Stepwise mutation of a minibinder against a Streptomyces helix-turn-helix protein

The target is a helix-turn-helix domain-containing protein from Streptomyces, or possibly one domain of it.

Target sequence: MIEAMGDRAHIGEGFMARRLAHLIAELHPAGRGPYTPREIEELIKKAAGPGDPTVTHATIANIRTGKVTNPSLDSMRALAKFFGVSTSYFVDEEVAEATDRRMREIKEGVELAKASDDLAEVLEDGHVRAIAFRLRGLSAKTLKGIQGMVEGARDLEGLPVVDEKPGRRRKK

Starting binder sequence: DSSEDKELAAYAIAAYELLKYIKKKFPKFSKEQVKEQTMKILKKVFKKIGLDPDDLKILERLLFA

Predicted complex (target, then binder):
């Protein structure tokens, strides 16, 4: 079989090209495919404030294919910020490996939690147990973080909302 | 790898459950409102316990369009 897979055919052989291709392939919501260069440009622009770096979709595509091997620092800063990595991710193998390990852990957690939503009650019980097992033995720091998430949710519930049932006066 | 990196899956599980809970409790929230409120809570937690905000951005990319 020829290596006719489009991703391999369009990815440059250099380290930077492979790192960017990896981020695009891995960091997107499970309910959709990878972001296109145009979508990445648009999302970066939408989130950018005055003076924040941006990058064009053409530059993104050219970095991934290896046509651009020395992009501007602002282009790399924009991509790094969008994906949640250091700019060193694109040039330093040790940084890239450490970041990829953290990315795998985060992705595994999201995927495990998401799978429990997609299954019947019996299978959901199994995923609940797998999630509970994954949460066992956590450090005190991590337990405090999870408790903070619970507290944030409770605070949000405590905010005033319009109650449509009791005691609300309408015009009469 | 550090033991803190291995606990990132636990944070990701909790963050997904927080997102699910907010969707259920606030069905009138738009997708943008759900994202905003979820990320506001997560940002406060990450800051309080000293987690890397870059890992929060990774989580954002995985949870929200």
């Amino acid at each position: 079989m020829i290596e006719a897979m489009g991703d391999r055919a369009h990815i440059g052989e250099g380290f930077m090209a492979r790192r960017l291709a990896h981020l695009i392939a891995e960091l997107h919501p499970a309910g959709r495919g990878p972001y296109t260069p145009r979508e990445i440009e648009e999302l970066i622009k939408k989130a950018a404030g005055p003076g924040d770096p941006t990058v064009t979709h053409a530059t993104i595509a050219n970095i991934r294919t290896g046509k651009v091997t020395n992009p501007s620092l602002d282009s790399m800063r924009a991509l790094a910020k969008f994906f949640g990595v250091s700019t060193s991710y694109f040039v330093d193998e040790e940084v890239a490996e450490a970041t990829d390990r953290r990315m795998r852990e985060i992705k595994e957690g999201v995927e495990l939690a998401k799978a429990s939503d997609d299954l019947a009650e019996v299978l959901e019980d199994g995923h609940v147990r797998a999630i509970a097992f994954r949460l066992r033995g956590l450090s005190a720091k991590t337990l405090k973080g999870i408790q903070g998430m619970v507290e944030g949710a409770r605070d949000l519930e405590g905010l005033p909302v319009v109650d449509e049932k009791p005691g609300r006066r309408r015009k009469k | 790898d550090s033991s803190e990196d291995k606990e990132l899956a636990a944070y990701a599980i909790a963050a997904y459950e927080l997102l699910k809970y907010i969707k259920k409790k606030f069905p009138k929230f738009s997708k943008e409102q759900v994202k905003e409120q979820t990320m506001k809570i997560l940002k406060k937690v990450f800051k309080k316990i000293g987690l890397d905000p870059d890992d929060l951005k990774i989580l954002e990319r995985l949870l929200f369009a």

All structures are computer models, and every effect on binding is predicted from them rather than measured.

In step 1, mutating Ala9 to Gln and Glu17 to Asn in the binder's first helix produces a predicted gain in binding. Ala9 only grazes the target, whereas the longer Gln9 hydrogen-bonds to target Glu105 and Glu108 and rests on target Gly109. Position 17 makes little contact in either form, but Asn removes a negative charge near an acidic stretch of the target. Either change could contribute, and both are carried forward in the parent, the best design so far.

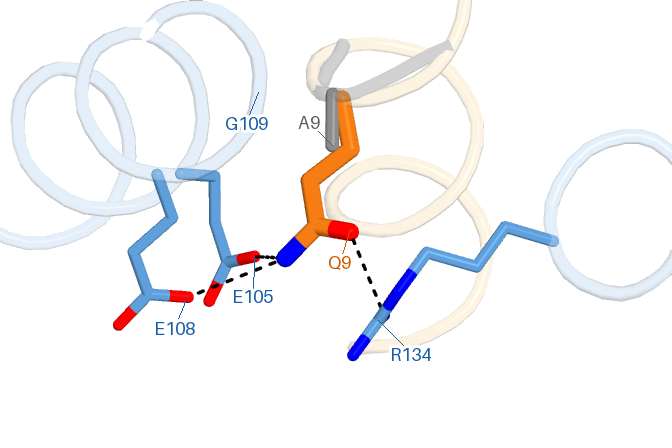
Ala9 to Gln beside target Glu105, Glu108 and Gly109, with the old side chain gray, the new one orange and target residues blue. Each close-up shows one of several predicted models, with close polar atoms joined by dashes; the text counts only contacts that most of the models share.

In step 2, the predicted outcome of Asp1 to Tyr with Tyr16 to Arg is a large loss. Position 1 stays at the fringe of the interface. In helix 1, Tyr16 lies against target Ala113 and Lys114, while Arg16 gives up the lysine contact and forms a salt bridge with target Asp117. A ring may cover this surface better than a flexible charged chain, although the two mutations are not tested separately.

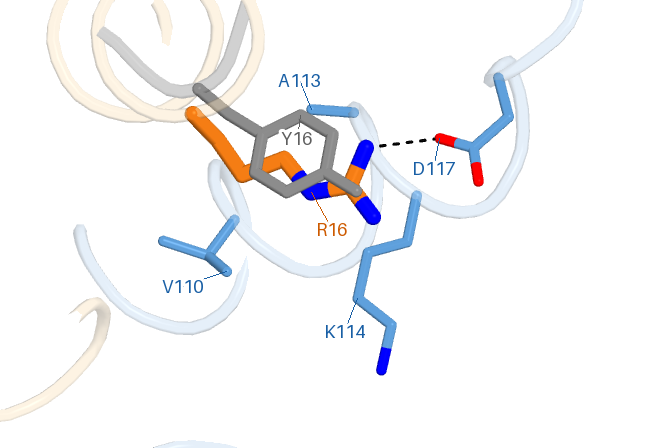
Tyr16 to Arg, with target Ala113, Lys114 and Asp117.

Step 3, Asp54 to Asn in helix 3, is a predicted improvement on the parent. Asp54 touches target Gly84, and Asn54 extends the contact to target Val85. The two side chains are nearly the same size, which suggests that a neutral amide suits this uncharged piece of loop better than a carboxylate. Asn54 is retained.

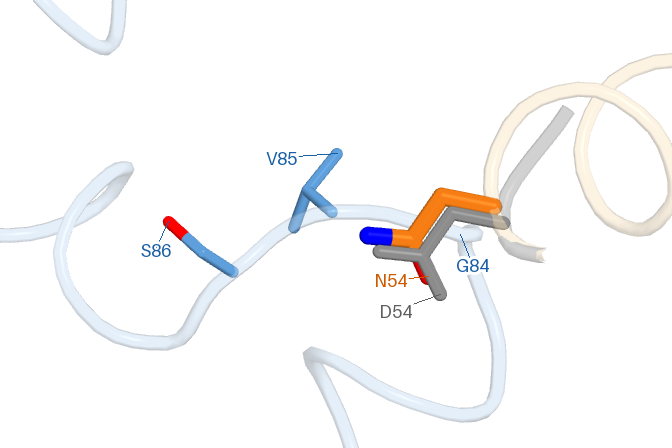
Asp54 to Asn, with target Gly84, Val85 and Ser86.

When Ile58 to Glu is applied in step 4, binding is expected to weaken sharply. From helix 3, Ile58 meets target Leu27, Gly84 and Ile106. Glu58 keeps only the last of these and adds target Met103, while binder Lys57 and Arg61 lose their packing against target Phe82. Burying a charge among hydrophobic side chains is the likely cost.

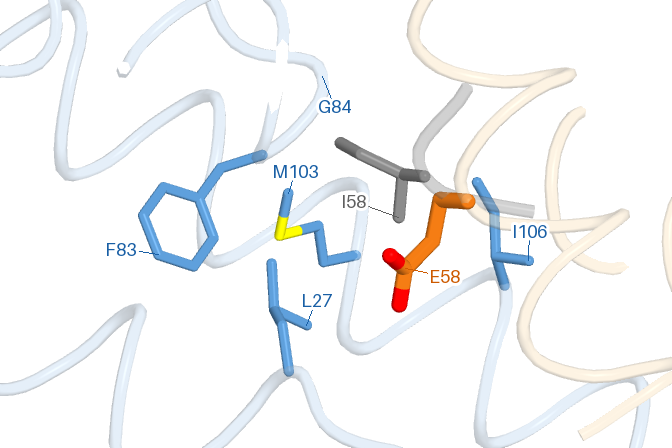
Ile58 to Glu, with target Leu27, Gly84, Met103 and Ile106.

Step 5, Phe64 to Gln near the binder's C terminus, gives a complex predicted to be looser than the parent's. The backbone of Phe64 hydrogen-bonds to target Tyr35. Gln64 lacks that bond and sits against target Pro29, whose nonpolar ring may be a poor partner for an amide.

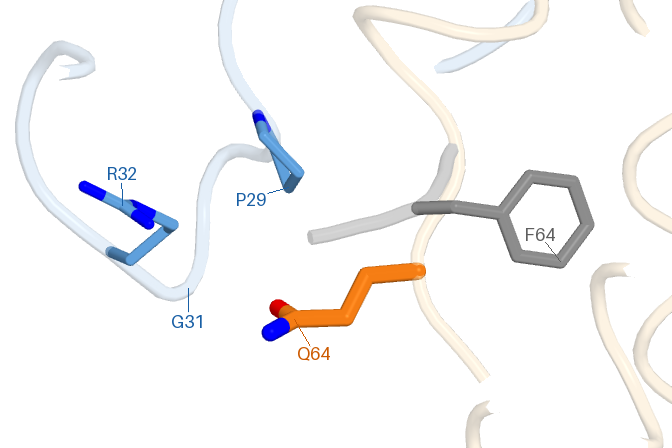
Phe64 to Gln, with target Pro29, Gly31 and Arg32.

Introduced in step 6, Val45 to Asn and Asp52 to Gln produce no net change in predicted binding. In helix 2, Val45 covers target Gly145, Gly148 and Met149. Asn45 loses the first contact but hydrogen-bonds to the backbone of target Gly148. In the following loop, Gln52 makes fuller contact with target Arg102 than Asp does. Gains and losses may cancel, and the parent is kept.

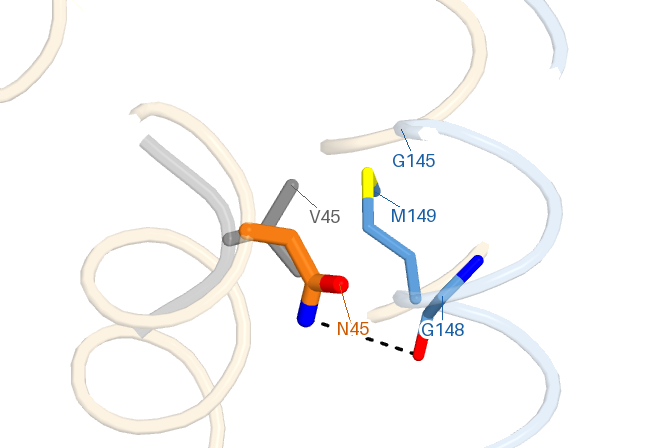
Val45 to Asn, with target Gly145, Gly148 and Met149.

In step 7, the computed outcome of Phe46 to His with Leu62 to Ala is a large loss. Leu62, in helix 3, fits against target Leu27, Ile106 and Lys107, a surface that Ala is too short to fill. His46, in helix 2, loses only a marginal contact with target Met149. The missing leucine bulk is a plausible cause, although His46 could also disturb the binder's own fold.

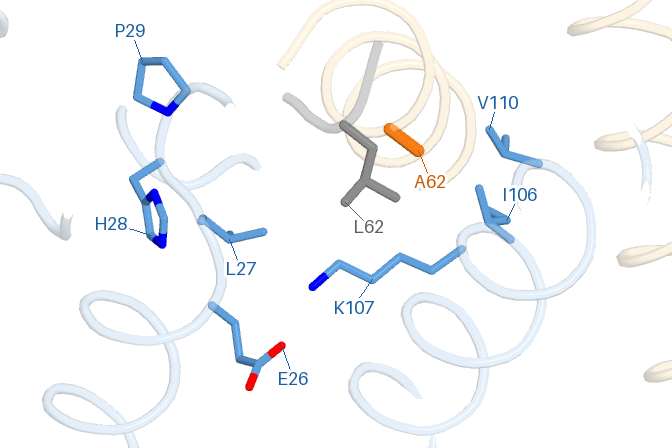
Leu62 to Ala, with target Leu27, Ile106, Lys107 and Val110.

Step 8, Lys20 to Asn in helix 1, registers no predicted change from the parent. The salt bridge to target Asp117 disappears, and Asn20 finds no lasting partner. The ion pair apparently contributes little, as is common where water competes for both charges. Lys20 stays.

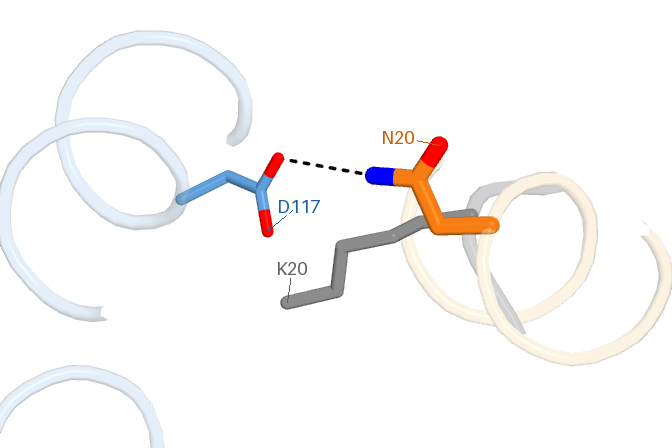
Lys20 to Asn, with target Asp117.

When Ala12 to Ile and Ile13 to Val are applied to helix 1 in step 9, binding is expected to persist unchanged. Ile12 adds target Val110 to the alanine's contacts with target Ile106 and Gly109. Val13 stays on target Ala113 and trades target Gly109 for Leu112. Nearby, binder Gln9 loses its hydrogen bond to target Glu105, perhaps offsetting the added packing. Neither mutation is kept.

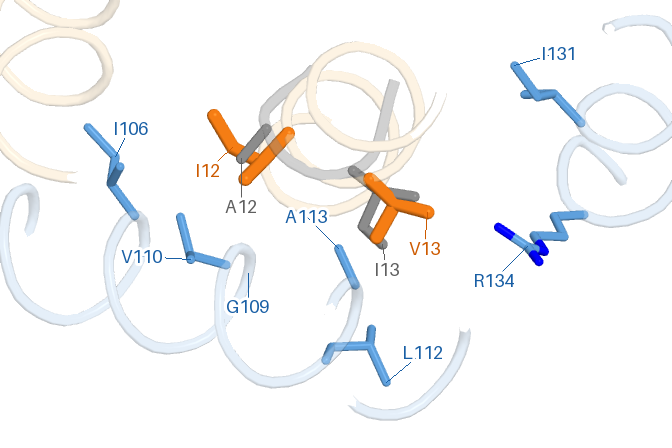
Ala12 to Ile and Ile13 to Val, with target Ile106, Gly109, Val110, Leu112 and Ala113.

Step 10, Glu4 to Asp, is predicted to be indistinguishable from the parent. Glu4, early in helix 1, only brushes target Arg102, and the shorter Asp has no consistent contact. There seems to be little to lose here, and Glu4 remains.

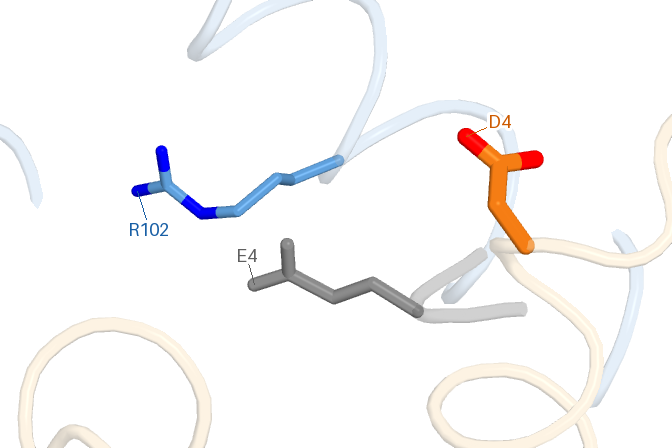
Glu4 to Asp, with target Arg102.

Introduced in step 11, Asn17 to Tyr and Lys57 to Gln produce a large loss in predicted binding. Asn17 stands clear of the target in the parent, whereas Tyr17 reaches target Ala113 and Ile131 and hydrogen-bonds to the alanine's backbone. In helix 3, Gln57 stays on target Gly84 and exchanges packing against target Phe82 for a bond to its backbone. These contacts do not explain the loss, which cannot be assigned to either mutation.

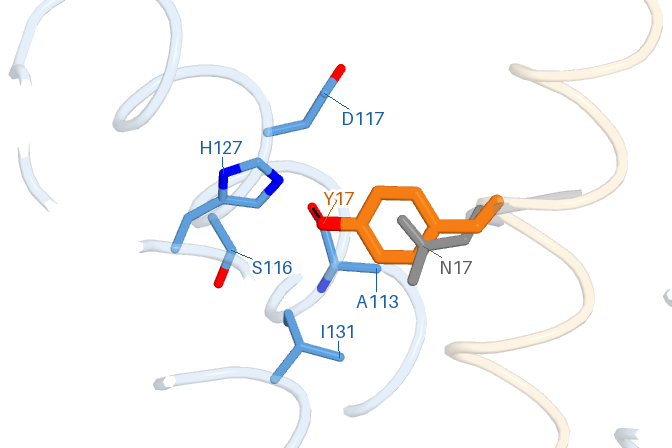
Asn17 to Tyr, with target Ala113, Ser116 and Ile131.

In step 12, the predicted outcome of Leu8 to Tyr with Arg61 to Ile is no appreciable change. In helix 1, Tyr8 retains target Arg102 and Ile106 but leaves target Glu105. In helix 3, Ile61 keeps target Leu27 and replaces the arginine's packing and hydrogen bond at target Phe82 with contacts to target His28 and Phe83. The new packing may compensate, but the parent stands.

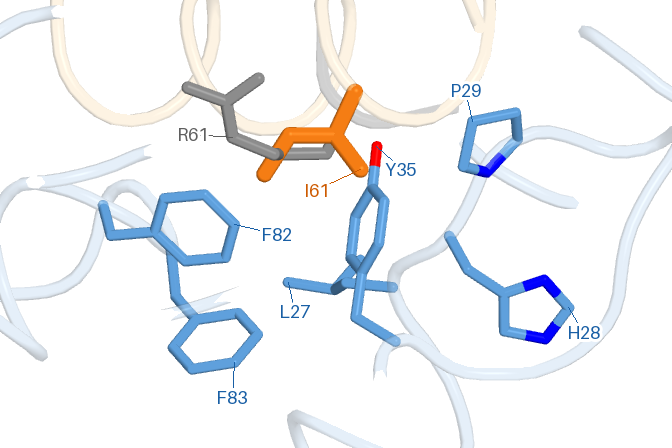
Arg61 to Ile, with target Leu27, His28, Phe82 and Phe83.

Step 13, Phe64 to Val, is computed to be level with the parent and is not adopted. Like Gln in step 5, Val64 loses the backbone bond to target Tyr35 and settles on target Pro29. That bond alone therefore cannot account for the earlier loss, and the comparison suggests a preference for a nonpolar side chain here.

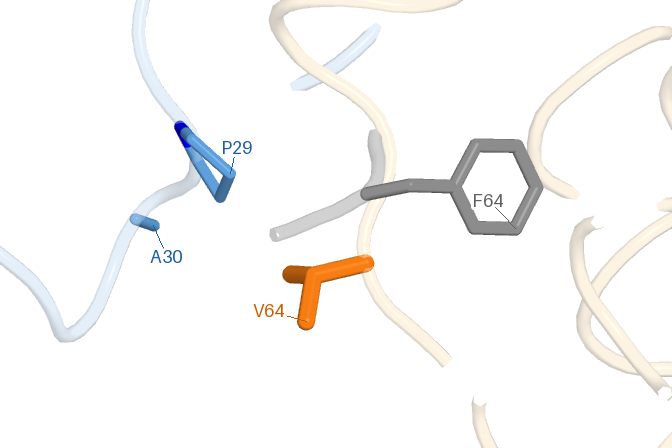
Phe64 to Val, with the old binder laid onto the new pose beside target Pro29 and Ala30.

When Ala10 to Gly and Lys57 to Thr are applied in step 14, binding is expected to strengthen. In helix 1, Gly10 gives up the alanine's contact with target Leu138 and only skims target Leu135. Thr57 keeps target Gly84 but loses target Phe82. Meanwhile, binder Tyr11 gains hydrogen bonds to the backbone of target Lys141 and Thr142, and binder Gln9 gains packing against target Glu108. The smaller side chains may let the binder seat differently, though neither can be credited alone. Both enter the parent.

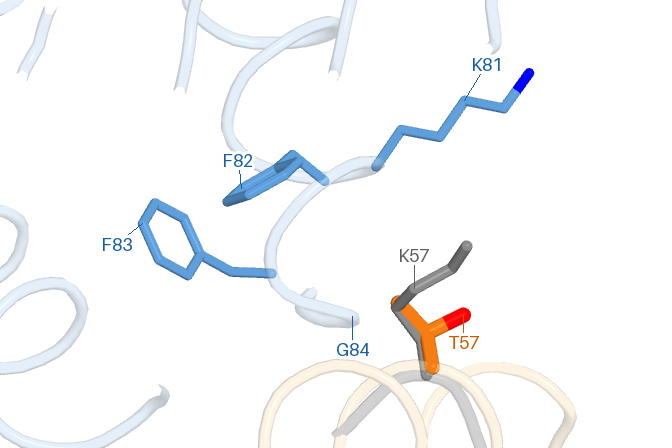
Lys57 to Thr, with target Lys81, Phe82 and Gly84.

Step 15, Asp5 to Leu with Glu7 to Leu in helix 1, is predicted to bind about as well as the parent. Leu5 turns glancing contacts with target Arg101, Arg102 and Glu105 into steady packing. Leu7 rests on target Thr142 but cannot make the glutamate's hydrogen bonds to target Ser139 and Thr142. Added nonpolar contact may simply balance the lost bonds, and the pair is set aside.

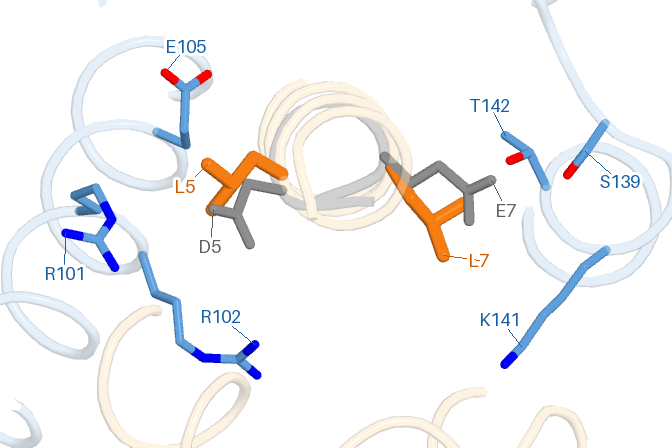
Asp5 to Leu and Glu7 to Leu, with target Arg101, Arg102, Glu105, Ser139 and Thr142.

Introduced in step 16, Phe29 to Trp and Gln37 to Arg produce no net change in modelled binding. Loop position 29 makes no sustained target contact with either ring. In helix 2, Arg37 leans on target Leu156 as Gln does, so the interface is little altered. Neither mutation is retained.

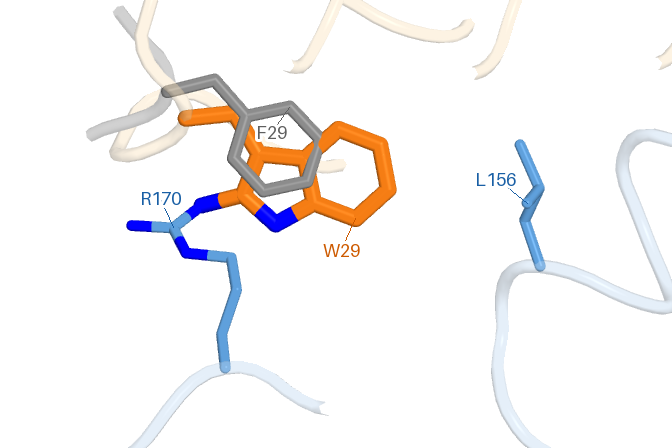
Phe29 to Trp, with target Leu156 and Arg170.

The best design overall is that of step 14, which is predicted to bind far better than the starting binder. It carries Ala9 to Gln, Ala10 to Gly, Glu17 to Asn, Asp54 to Asn and Lys57 to Thr, and its interface is modelled with confidence.

Final binder sequence: DSSEDKELQGYAIAAYNLLKYIKKKFPKFSKEQVKEQTMKILKKVFKKIGLDPNDLTILERLLFA

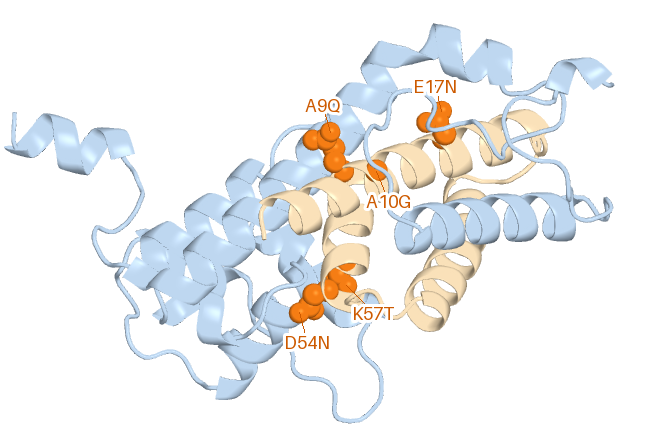
The final complex, with the target pale blue, the binder pale orange and side chains that differ from the start as orange spheres.

The predictions favor a binder with bulky aliphatic residues at positions 58 and 62, against target Leu27 and Ile106, and probably an aromatic ring at 16, over target Ala113 and Lys114. Binder Ala14, Ile22, Phe26, Ile41, Leu42 and Val45 cover a second nonpolar surface around target Met149 and Leu156, although most of these positions are untested. Around these patches, the favored design has neutral amides at 9, 17 and 54, the small pairing of Gly10 and Thr57, and Tyr11 hydrogen-bonded to the target backbone. Position 64 accepts Phe or Val, and positions 4 and 20 tolerate the substitutions tried.

The changes predicted to be worth avoiding are an acidic residue at 54 or 58 and a polar amide at 64. On the less certain evidence of paired mutations, so are a truncated side chain at 62, Arg at 16, and Tyr17 together with Gln57.